User: The target is an avidin/streptavidin family protein from Fulvivirgaceae bacterium BMA12.

Target sequence: MELIGTWFNNQGYTLFIESSDNHTISGDFRFDTEKGQRRIPIEGVIAPNGKHTFSLLFSIHWSQYIASVDGYTHFCIQLTHESKGIAFDAHWIRHPDRPERKRLKKGILHFSKFDFKELSLN

Starting nanobody, numbered sequentially along the chain: QVQLVESGGSLVQPGGSLRLSCAASGRTFGIRAMGWFRQAPGKEREFVAAILWGLDIPNYADSAKGRFTLSRDNTKNTVYLQMNSLKPDDTAVYYCAASDKFTPFLRERTADYWGQGTQVTVSS

Expert: Every structure and effect on binding here is a computed prediction, not a measurement.

User: If I introduce I57Y and P104Q into the nanobody, does binding go down?

Expert: Yes, predicted binding drops. In the parent sequence, I57 in CDR2 rests against the target's W62, V69 and R94, and P104 in CDR3 against its G12, Y13 and F31. The variant cannot be placed reliably. Tyrosine may be too bulky, or glutamine too polar and flexible for an aromatic patch.

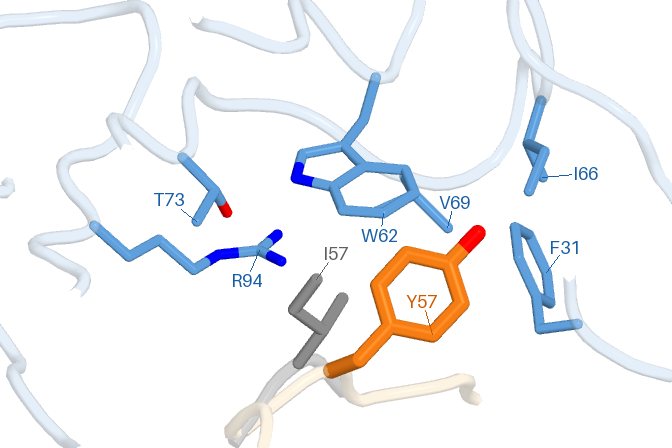
I57Y near target W62, V69 and R94, with the old side chain gray, the new one orange and target residues blue. The close-ups each come from a single predicted structure, whose polar contacts are dashed; the description keeps to bonds found in a majority of the models.

User: Does binding survive R32Q and N59S intact?

Expert: No, it is predicted to weaken. R32 in CDR1 hydrogen-bonds to the backbone of target N10 and touches Q11, while N59 in CDR2 hydrogen-bonds to target S68. The shorter replacements might not reach these partners, but the variant's position is too uncertain to tell.

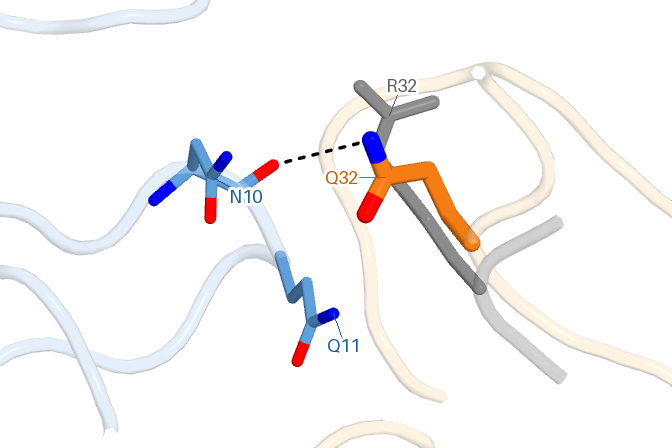
R32Q beside target N10 and Q11.

User: Is the L55W variant a poorer binder than the parent sequence?

Expert: Yes, a poorer one in the prediction. L55 in CDR2 sits in a hydrophobic pocket formed by the target's Y13, F29, W62, F75, W92 and L109. With tryptophan, no dependable binding mode emerges, which suggests that the large rings do not fit where leucine does.

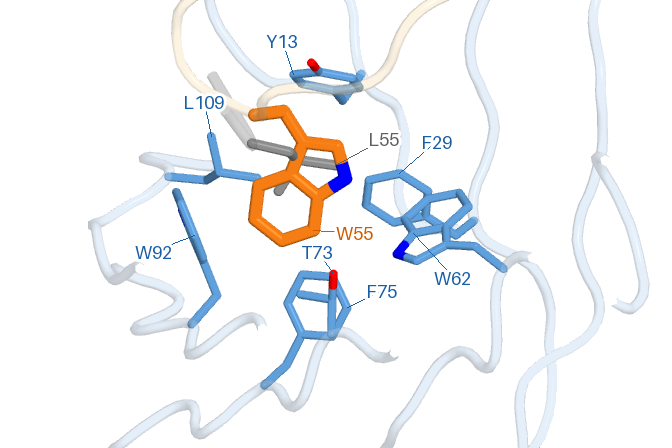
L55W among target Y13, F29, W62, F75, W92 and L109.

User: Do L55S and F102S leave binding unchanged?

Expert: No, computed binding goes down, and the complex is unresolved. Serine would leave the pocket around L55 partly empty and put a hydroxyl among nonpolar groups. The trial also removes the CDR3 ring at F102, which touches target N10, F116, K117 and S120, so the effects cannot be separated.

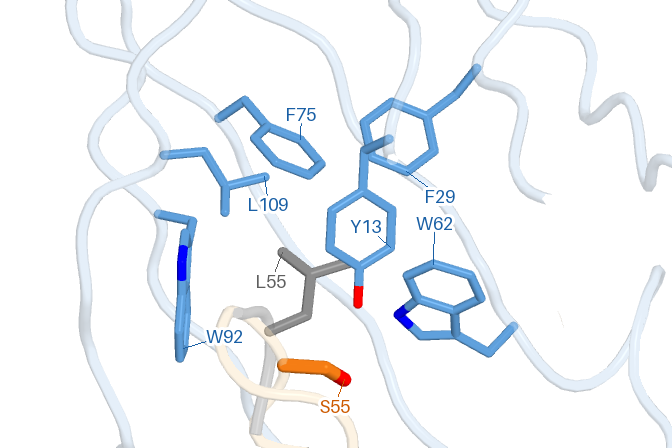
L55S, laid onto the parent's pose, among target Y13, W62, F75 and W92.

User: Would a variant with I31N and G54Y be preferred for engaging the target?

Expert: No, the parent sequence is expected to bind better. I31 in CDR1 only grazes target Q11, and the backbone of G54 in CDR2 hydrogen-bonds to target W92. The variant finds no clear placement. Tyrosine could crowd the pocket's edge, though asparagine may also contribute.

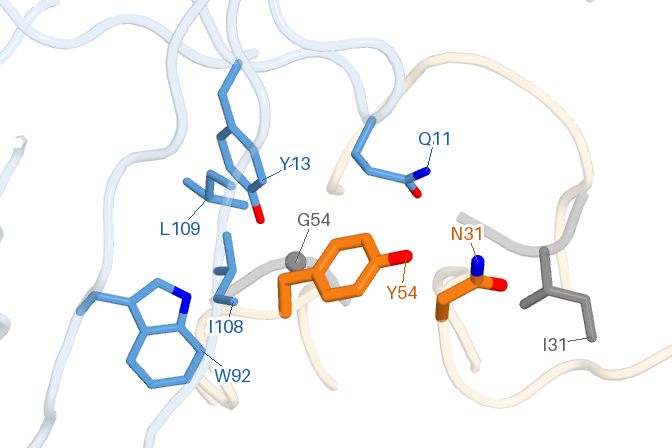
G54Y and I31N near target Q11, Y13 and W92.

User: Are G54A and N59D a gain-of-affinity pair?

Expert: Yes, predicted affinity improves greatly, and this becomes the parent sequence. A54 keeps the backbone bond to target W92 and adds a contact with Q11. D59 keeps the hydrogen bond to target S68 and also meets V69. A methyl group plausibly fills a small gap, and aspartate may accept the hydrogen bond better, but neither mutation is tested alone.

The nanobody also shifts. Its F102 leaves target F116 for D32 and T33, its R32 loses the bond to target N10, and its I57 loses target V69.

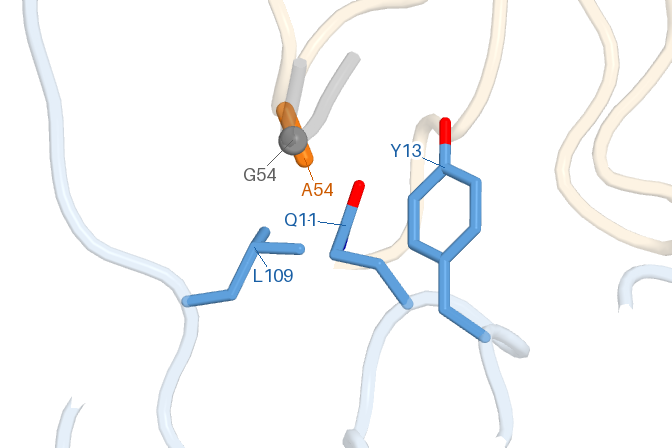
G54A near target Q11, Y13 and L109.

User: If I now introduce D56F and F102V, does binding go down?

Expert: Yes, it drops sharply in the prediction, with no trustworthy pose. D56 in CDR2 lies against target W92 and forms a salt bridge with K105, which phenylalanine cannot make. Valine also shortens the side chain lying along target D32, T33 and E34. The lost charge is a plausible cause, though unproven.

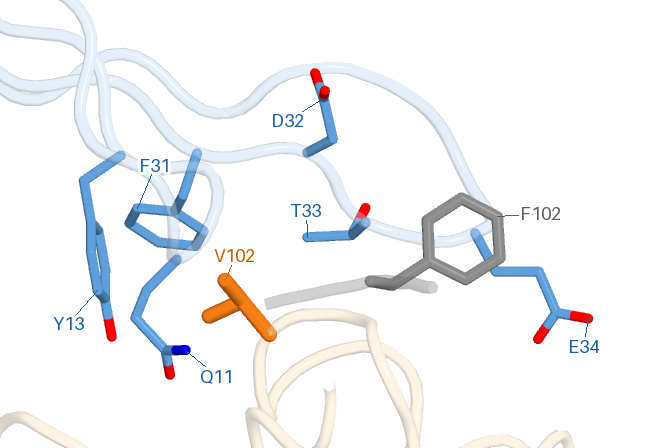
F102V, laid onto the parent's pose, near target D32, T33 and E34.

User: Does binding survive R32Y and F102M intact?

Expert: No, modelled binding weakens greatly. R32 touches target Q11 and F102 touches target D32 through E34, but the variant has no settled arrangement to compare. A rigid ring may suit that polar edge less than arginine does, and methionine's share is unknown.

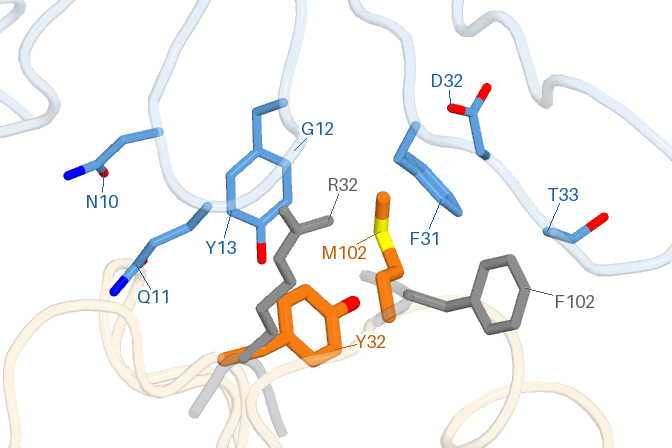
F102M and R32Y near target N10, Q11, D32 and T33.

User: Is the I31G variant a poorer binder than the parent sequence?

Expert: Yes, it is predicted to be far poorer and cannot be positioned with confidence. I31 merely brushes target Q11, so contacts do not explain the loss. Isoleucine may support the shape of CDR1, which glycine would loosen.

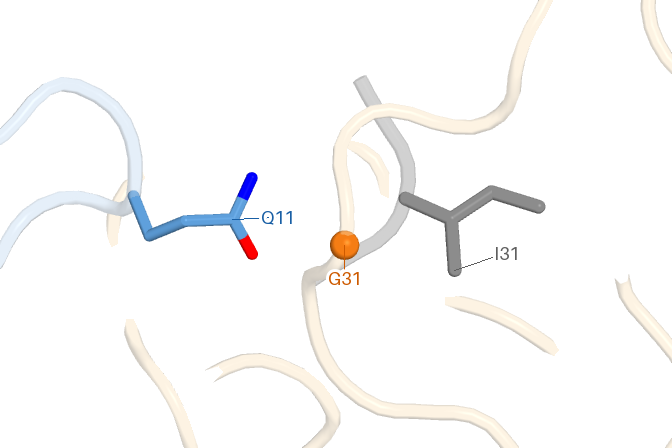
I31G, laid onto the parent's pose, near target Q11.

User: Does P58Q leave binding unchanged?

Expert: No, predicted binding goes down. P58 in CDR2 lightly touches target V69, R94 and D97, and glutamine is just as marginal against S68, V69 and R94. Elsewhere, the nanobody gains contacts with target N10, Y13 and V69, while its F102 loses D32 through E34. This trade gives no clear cause, but proline may help hold CDR2 in shape.

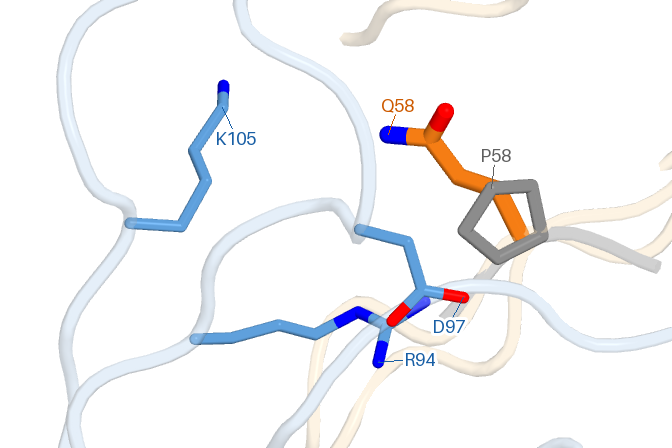
P58Q near target R94, D97 and K105.

User: Would a variant with P58M and R109I be preferred for engaging the target?

Expert: No, the parent sequence is expected to bind far better, and the variant's placement is uncertain. The ring of P58 is lost again, and isoleucine cannot keep the salt bridge from R109 in CDR3 to target E34. Both could matter.

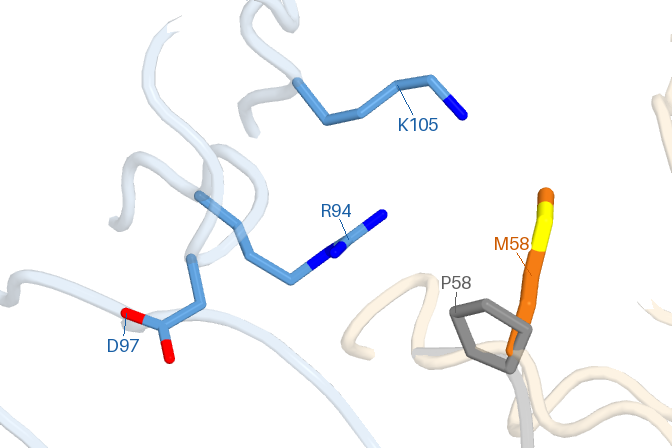
P58M near target R94, D97 and K105.

User: Are G30S and I57L a gain-of-affinity pair?

Expert: Yes, computed affinity improves, and both are carried forward. Position 30 in CDR1 makes no lasting target contact before or after. L57 keeps isoleucine's contacts with target W62 and R94 and also reaches V69. The backbone of neighbouring D56 gains a hydrogen bond to target R94, while the nanobody's F105 loses target F31. Leucine's branching may fit better, though serine could help indirectly.

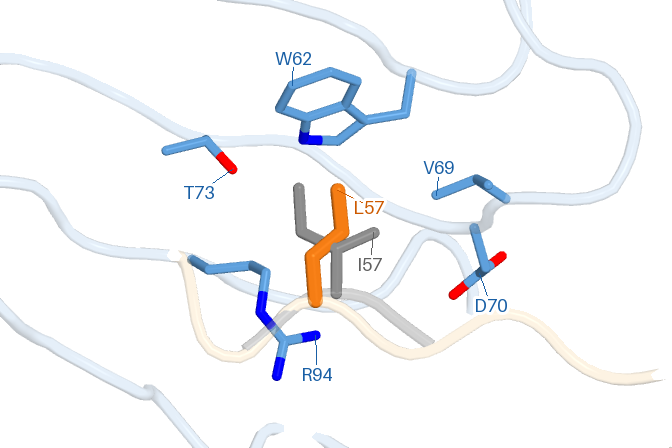
I57L near target W62, V69 and R94.

User: If I introduce F102G, does binding go down?

Expert: No, predicted binding goes up, giving a new parent sequence. The ring's contacts with target D32, T33 and E34 disappear, and glycine only skims G12. In exchange, the nanobody's T103 bonds to the backbone of target D32, its P104 meets Y13, and its R32 regains the bond to N10. Glycine probably lets CDR3 settle closer. The earlier replacements here all came with other mutations, so they do not show that the ring is needed.

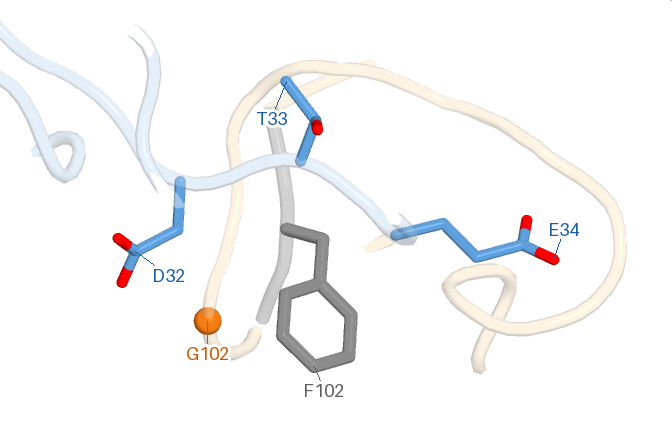
F102G near target D32, T33 and E34.

User: Does binding survive F29W and L52F intact?

Expert: Yes, and it is predicted to improve, so both join the parent sequence. In CDR2, L52 hardly reaches target Y13, whereas F52 lies against both Y13 and F31. In CDR1, position 29 only grazes target Q11 with either residue. The added aromatic packing is the likelier explanation, although it is not isolated.

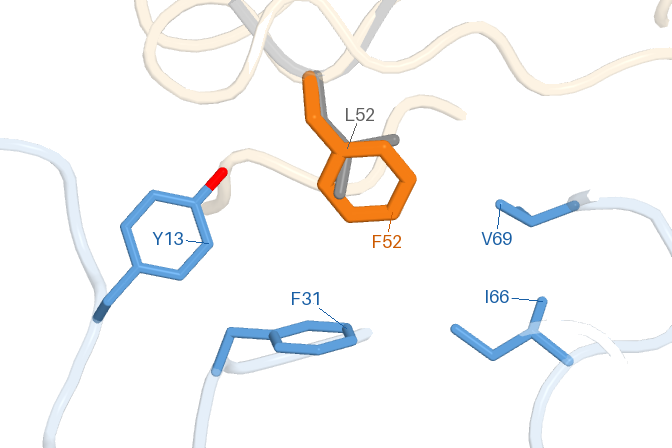
L52F near target Y13, F31, I66 and V69.

User: Is the variant with L55E and P104V a poorer binder than the parent sequence?

Expert: Yes, far poorer in the prediction, with no reliable complex. Glutamate would bury a charge where L55 meets target Y13, W62, F75, W92 and L109, which is usually costly. Valine also replaces the rigid P104 against target Y13 and F31, and may add to the loss.

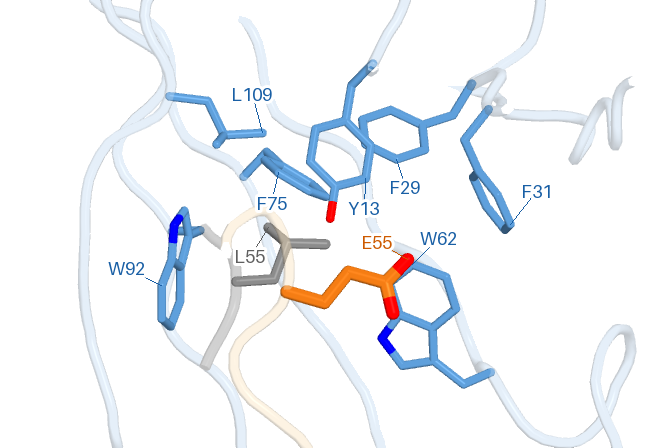
L55E, laid onto the parent's pose, among target Y13, W62, F75 and W92.

User: Does R107S leave binding unchanged?

Expert: No, modelled binding goes down. R107 in CDR3 lies against target E34 and hydrogen-bonds to S68, whereas serine bonds only to E34. The nanobody's F52 and D59 pick up target I66, but D59 loses V69 and D56 loses its salt bridge, which in the parent is now with target R94. Arginine's reach seems useful for linking two parts of the site.

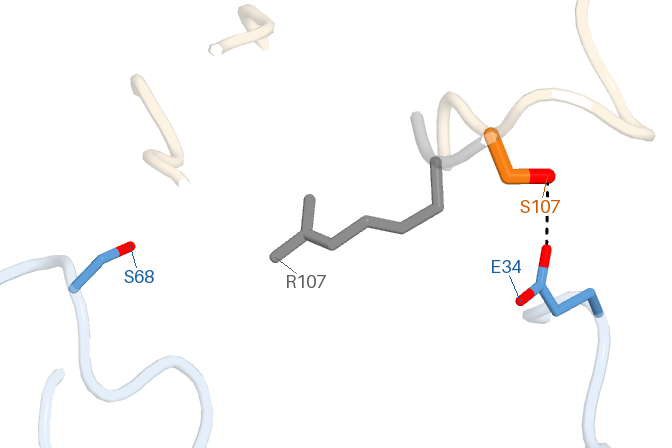
R107S near target E34 and S68.

User: Would a variant with R32H and D59Y be preferred for engaging the target?

Expert: No, the parent sequence is expected to bind far better. H32 keeps arginine's bond to the backbone of target N10 and its contact with Q11, and the backbone of the nanobody's I31 gains a bond to Q11. Y59 touches target S68 and V69 but loses aspartate's hydrogen bond to S68. That points to position 59, though the contacts hardly account for so large a drop.

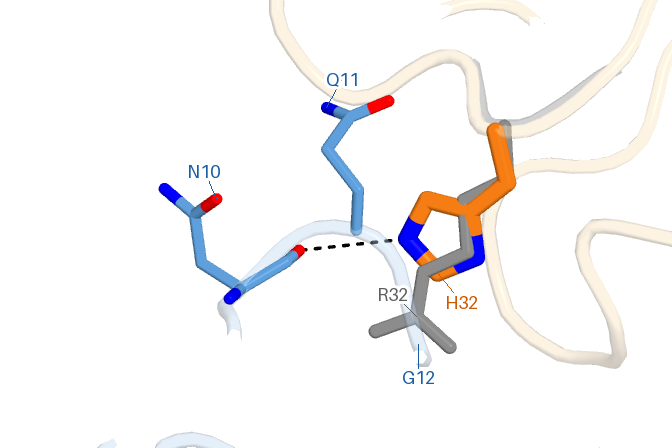
R32H near target N10, Q11 and G12.

User: Are G102K and R107F a gain-of-affinity pair?

Expert: No, they greatly reduce predicted affinity and leave the pose in doubt. G102 has no steady target contact, but lysine restores bulk where removing it helped. Phenylalanine cannot make the hydrogen bond from R107 to target S68, and lacks a charge to complement E34. Either could be responsible.

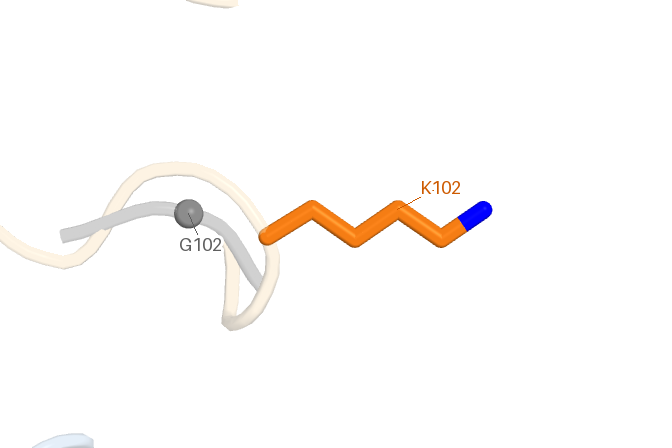
G102K, laid onto the parent's pose, with no target residue close enough to be drawn.

User: Which design is best overall?

Expert: The one carrying F29W, G30S, L52F, G54A, I57L, N59D and F102G. It has a confidently modelled interface and is predicted to bind far better than the starting nanobody.

Its sequence is: QVQLVESGGSLVQPGGSLRLSCAASGRTWSIRAMGWFRQAPGKEREFVAAIFWALDLPDYADSAKGRFTLSRDNTKNTVYLQMNSLKPDDTAVYYCAASDKGTPFLRERTADYWGQGTQVTVSS

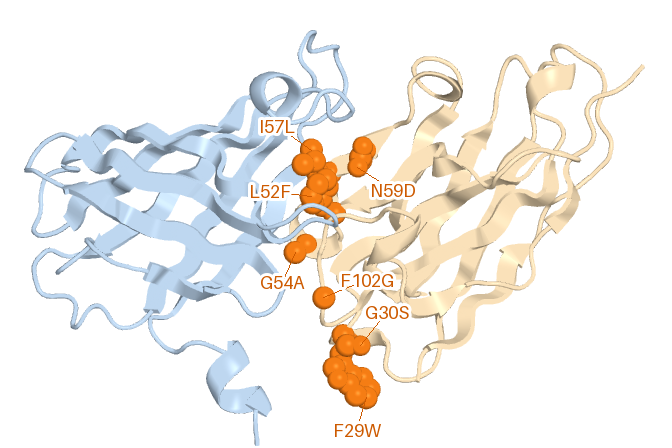
The whole final complex, with the target pale blue, the binder pale orange and side chains that differ from the start as orange spheres.

User: What does this target want from a binder?

Expert: The predictions favor a hydrophobic centre supplied by CDR2. L55 fills the pocket of target Y13, W62, F75, W92 and L109, flanked by a small A54 at target Q11 and an aliphatic L57 at target W62, V69 and R94. The nanobody's F52, P104 and F105 cover the neighbouring patch of target Y13, F31 and T33.

Around that centre they favor polar partners: D56 for target R94, D59 for S68, R107 for E34 and S68, and R32 and T103 for the backbones of N10 and D32. Framework residues Y60 and K65 add hydrogen bonds at target S68 and A67. Glycine is favored at 102, and I31 and P58 are worth keeping, perhaps for loop shape.

The predictions argue against tryptophan at 55, glycine at 31, glutamine at 58 and serine at 107. They also disfavor polar or charged residues at 55, aromatic rings at 54, 56, 57 and 59, and replacing R32, P104 or R109, though those warnings rest on paired mutations and are less certain.